# Nanobody substitutions against a nucleotidyl transferase domain protein

The target is a polymerase nucleotidyl transferase domain-containing protein from Bacillota.

Target sequence: MDMSTKLDDLDNSIVYRIREYAEFFNRFKHVFLFGSILESNRVSNDIDVLVIYEEYSYKIMDDLGIFINELEKETGIIIDATVLSVEEEEETEFLERIKPRYLKLK

Starting nanobody, numbered sequentially along the chain: QVQLVESGGGLVQAEGSLRLSCLVSGDFNDSASPGWYRQAPGKQREFVARILRATKLDYADSVRGRFTISKDNSKKTLYLQMGSLQPEDTAVYYCRLQGLNSYWGQGTQVTVSS

All structures and outcomes here are computed predictions, not laboratory measurements.

## Step 1: G99R

Problem: What does G99R, in the nanobody's CDR3, do to the starting design?

Solution: The variant is predicted to bind far worse. Both glycine and arginine only graze target M61, L64 and V83, so contacts do not explain the drop. The loop may need glycine's small size or backbone flexibility.

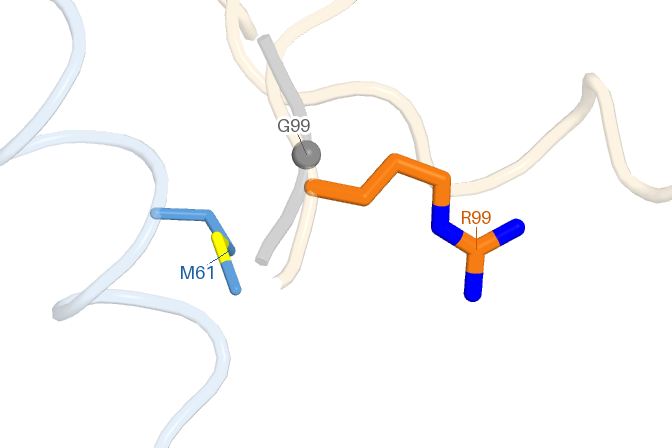
G99R near target M61, with the old side chain gray, the new one orange and target residues blue. Dashes in these pictures mark polar contacts in a single prediction; the text follows the consensus of the predictions, so the two can differ.

## Step 2: S102R

Problem: How does S102R, also in CDR3, fare?

Solution: It is predicted to bind much worse. Serine hydrogen-bonds to target D80 and pairs backbone to backbone with target A81. Arginine still rests against D80 but loses both bonds and forms no salt bridge. A short polar side chain seems to fit this target strand better.

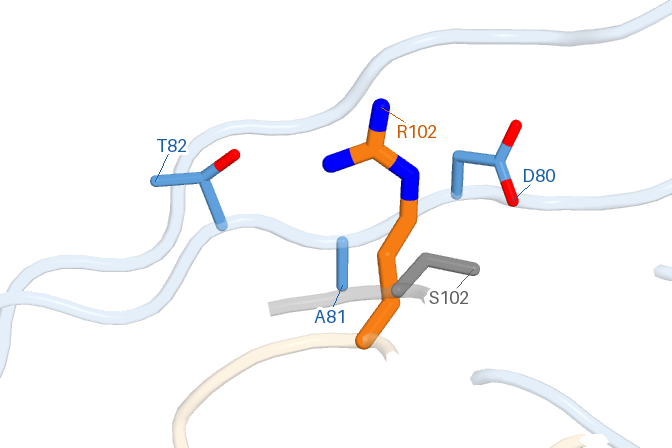
S102R beside target D80, A81 and T82.

## Step 3: N101H

Problem: What follows from N101H in CDR3?

Solution: Predicted binding is about the same. Histidine keeps asparagine's hydrogen bond to target T82 and adds packing against it, with no evident benefit. The starting design remains the running best.

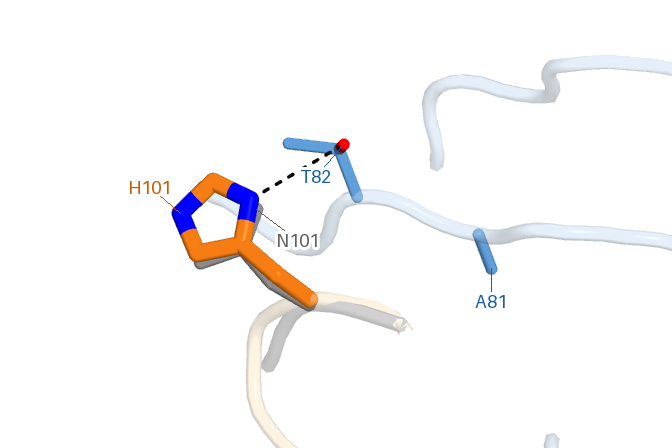
N101H beside target A81 and T82.

## Step 4: A32Y

Problem: How does A32Y in CDR1 affect the design?

Solution: The nanobody is predicted to bind far worse. Alanine nestles against M61 and L64 on a target helix, whereas the tyrosine variant cannot be placed reliably. A space suited to a methyl group probably cannot hold an aromatic ring.

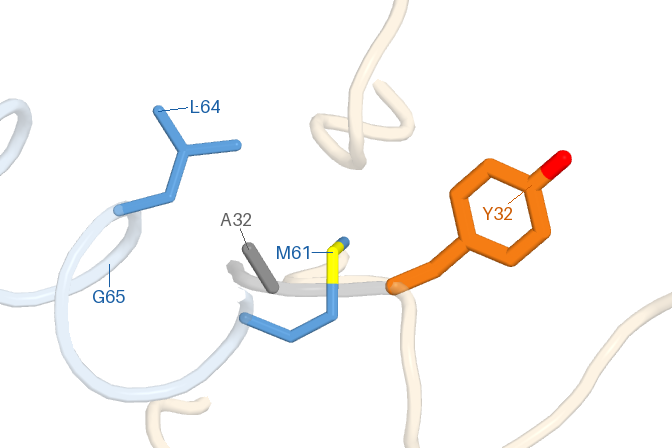
A32Y laid onto the earlier design's pose, with target M61, L64 and G65.

## Step 5: Q98F

Problem: What is the effect of Q98F in CDR3?

Solution: With phenylalanine, the design is predicted to bind much worse. Glutamine lies against target L64, I68 and A81 and hydrogen-bonds to the A81 backbone. The variant has no dependable pose, plausibly because the ring is bulkier and cannot supply that bond.

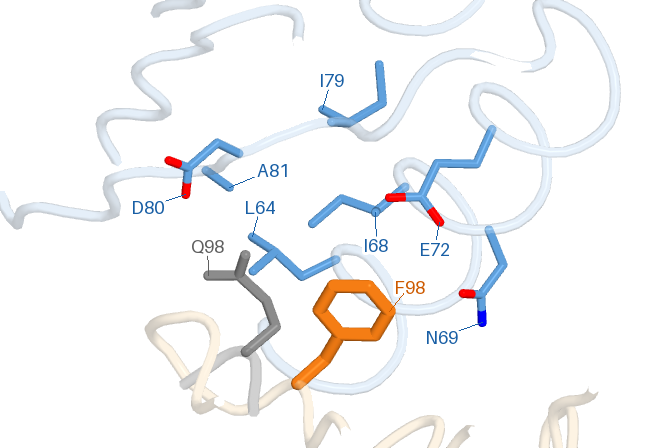
Q98F among target L64, I68, N69, E72, I79, D80 and A81.

## Step 6: N101R

Problem: How does N101R in CDR3 compare with the running best?

Solution: The two are predicted to bind about equally. Arginine touches target T82 without asparagine's hydrogen bond, which suggests that the bond is dispensable.

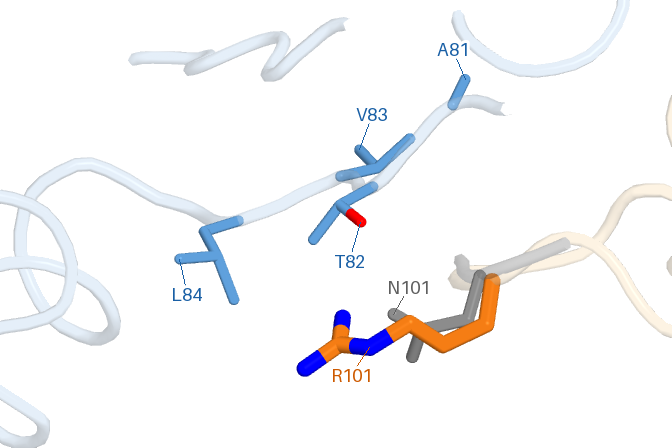
N101R beside target A81, T82, V83 and L84.

## Step 7: G99Y

Problem: What happens with G99Y in CDR3?

Solution: This variant is predicted to bind far worse. Tyrosine only brushes target M61 and L64. Elsewhere one hydrogen bond appears, but nanobody L52, D58 and Q98 lose their packing on target G65, K73 and A81, respectively. The ring may unsettle the fit while adding little itself.

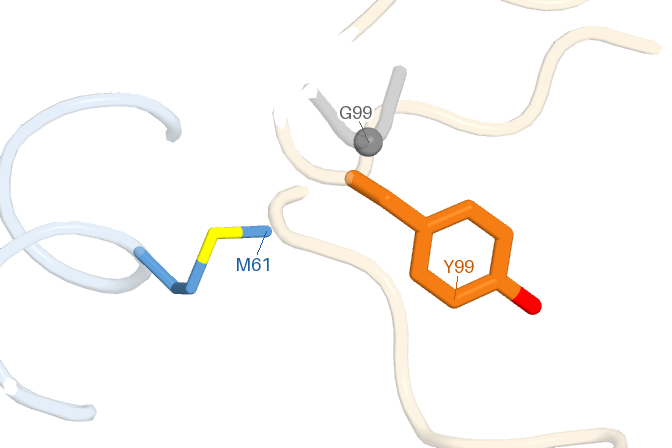
G99Y near target M61.

## Step 8: R96V

Problem: How does the design respond to R96V in CDR3?

Solution: It is predicted to bind much worse. Arginine forms salt bridges with target E72 and D80 and hydrogen-bonds to the backbone of target I79. Short, uncharged valine can do none of this, which likely explains why no reliable complex emerges.

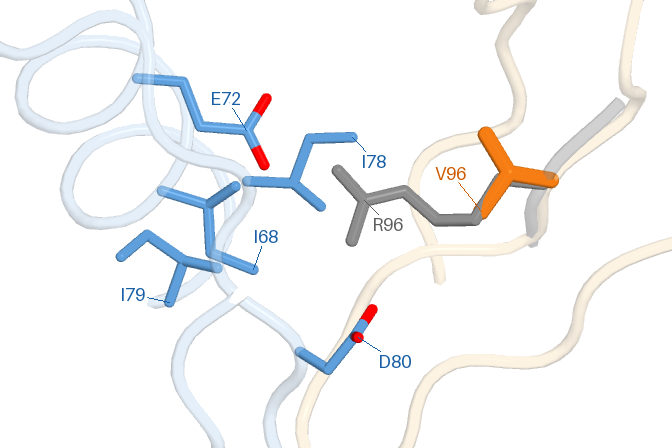
R96V laid onto the earlier design's pose, with target I68, E72, I78, I79 and D80.

## Step 9: L100S

Problem: What does L100S in CDR3 change?

Solution: Predicted binding hardly moves. Serine gives up leucine's packing on target V83 but keeps the backbone hydrogen bond to it. Leucine's hydrophobic contact apparently contributes little.

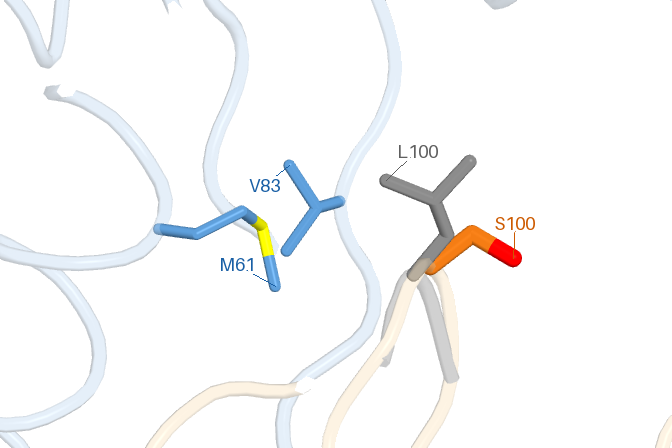
L100S near target M61 and V83.

## Step 10: G99V

Problem: How does G99V in CDR3 turn out?

Solution: The design is predicted to bind far worse. Glycine makes only faint contact with the target, yet valine leaves the pose uncertain. Charged, aromatic and branched replacements have all fared badly, suggesting that this site needs glycine's compactness or the backbone shapes it allows.

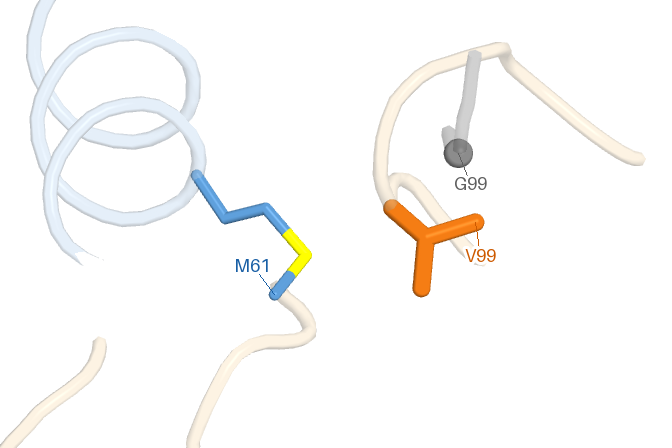
G99V near target M61.

## Step 11: L52F

Problem: What comes of L52F in CDR2?

Solution: This substitution yields a design predicted to bind much worse. Leucine packs against target G65 and N69, while phenylalanine contacts G65 and I66. Nanobody Q98 also loses its packing and hydrogen bond with target A81, so in this design the ring may shift the wider interface.

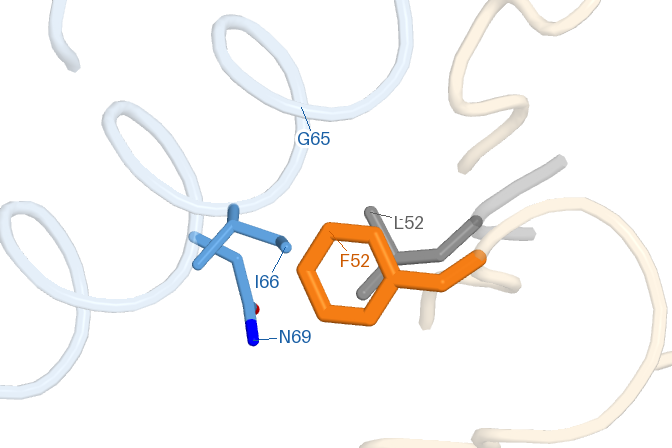
L52F beside target G65, I66 and N69.

## Step 12: L100R

Problem: Where does L100R in CDR3 leave the design?

Solution: It is predicted to bind better and becomes the running best. Arginine keeps the backbone bond to target V83 and replaces leucine's packing with a hydrogen bond to target Y53 and a salt bridge to target E88. Since serine made little difference, the gain probably comes from arginine's reach and charge. It comes despite nanobody R53 losing its salt bridge to target D62.

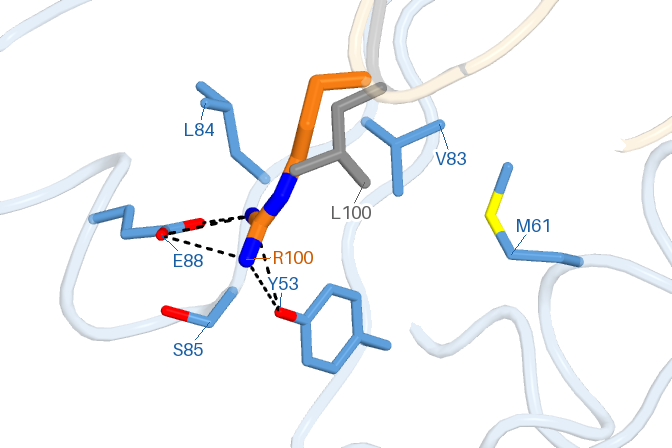
L100R among target Y53, M61, V83, L84, S85 and E88.

## Step 13: D58S

Problem: With L100R in place, what does D58S in CDR2 do?

Solution: The new design is predicted to bind better, so D58S is carried forward too. In the L100R design, the aspartate only skims target N69 and K73, whereas serine hydrogen-bonds to N69. Nanobody F47 now packs against target K73, and the backbones of nanobody Y59 and R45 bond to target K73 and N45, respectively. The smaller side chain may let the surfaces settle closer.

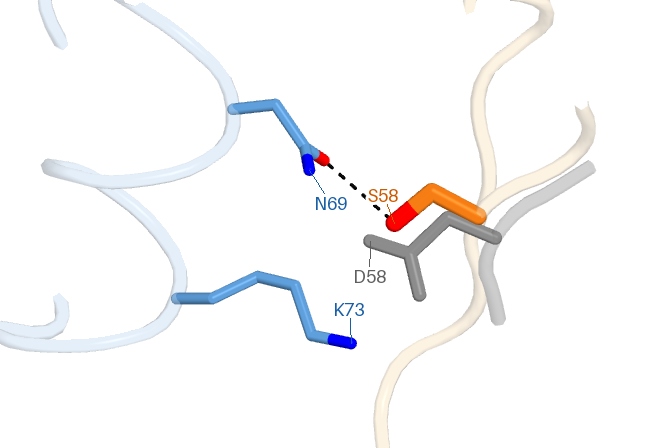
D58S beside target N69 and K73.

## Step 14: L52F

Problem: How does L52F fare alongside L100R and D58S?

Solution: Predicted binding is essentially unchanged, and leucine stays. This time phenylalanine keeps leucine's contacts with target G65 and N69 while adding I66, and nanobody Q98 holds its contacts. The contrast with step 11 suggests that the ring's cost depends on the rest of the design.

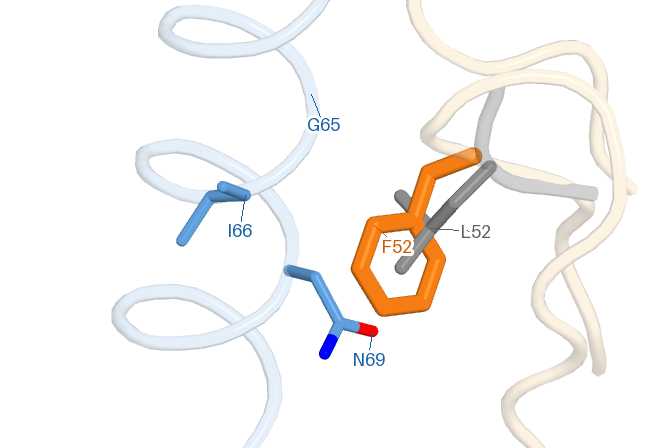
L52F with target G65, I66 and N69.

## Step 15: D30N

Problem: What is the result of D30N in CDR1?

Solution: The variant is predicted to bind about as well as the running best and is not kept. Aspartate and asparagine both make only marginal contact with target M61, so the charge seems to matter little at this edge.

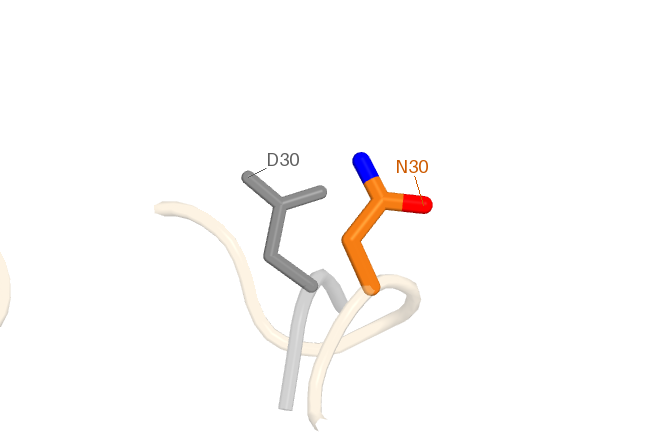
D30N, with no target residue close enough to be drawn.

## Step 16: N101R

Problem: What does N101R do alongside L100R and D58S?

Solution: Predicted binding stays level, and asparagine is retained. It now only grazes target A81 and T82, and arginine grazes A81 alone. Some other contacts lapse, including the salt bridge from nanobody R96 to target D80, without an evident cost.

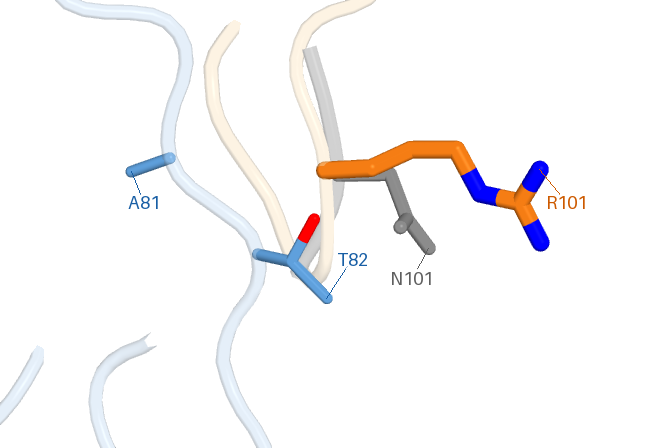
N101R near target A81 and T82.

## The overall best design

The best design carries D58S + L100R. It is predicted to bind better than the start, and its interface is modelled with confidence.

Final sequence: QVQLVESGGGLVQAEGSLRLSCLVSGDFNDSASPGWYRQAPGKQREFVARILRATKLSYADSVRGRFTISKDNSKKTLYLQMGSLQPEDTAVYYCRLQGRNSYWGQGTQVTVSS

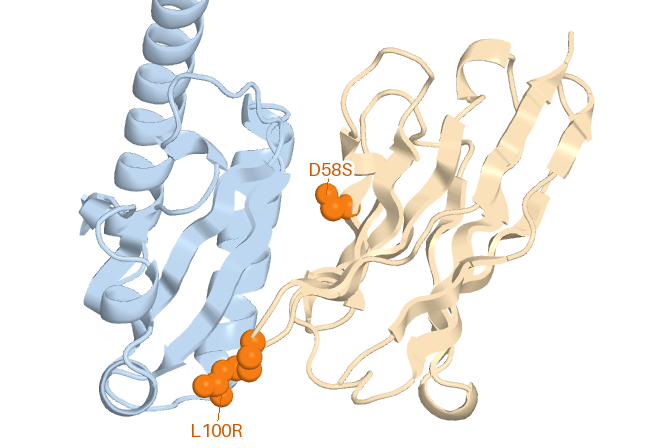
The whole final complex, with the target pale blue, the nanobody pale orange and the changed side chains as orange spheres.

## What this target wants from a binder

The predictions favor a CDR3 that runs along the target strand from I79 to V83, with positive charges reaching acidic residues. Nanobody R96 pairs with target E72 and D80, and nanobody R100 with target E88. Slender, polar Q98 bonds to the backbone of target A81, small S102 bonds to target D80, and glycine is favored at nanobody position 99.

Against the target's helical face, the predictions favor small alanine at nanobody position 32, leucine at 52 and a short hydrogen-bonding serine at 58. Nanobody R50 and R53 meet target E72 and D62, while framework Y37 and W104 cover target I78 and bond to target E72 and D80, respectively, though none of these nanobody residues is tested by substitution.

In the nanobody, the models argue against removing R96, replacing G99, or adding bulk at 32, 98 or 102. Phenylalanine at 52 is neutral at best, while positions 30 and 101 tolerate the substitutions tried without gaining from them.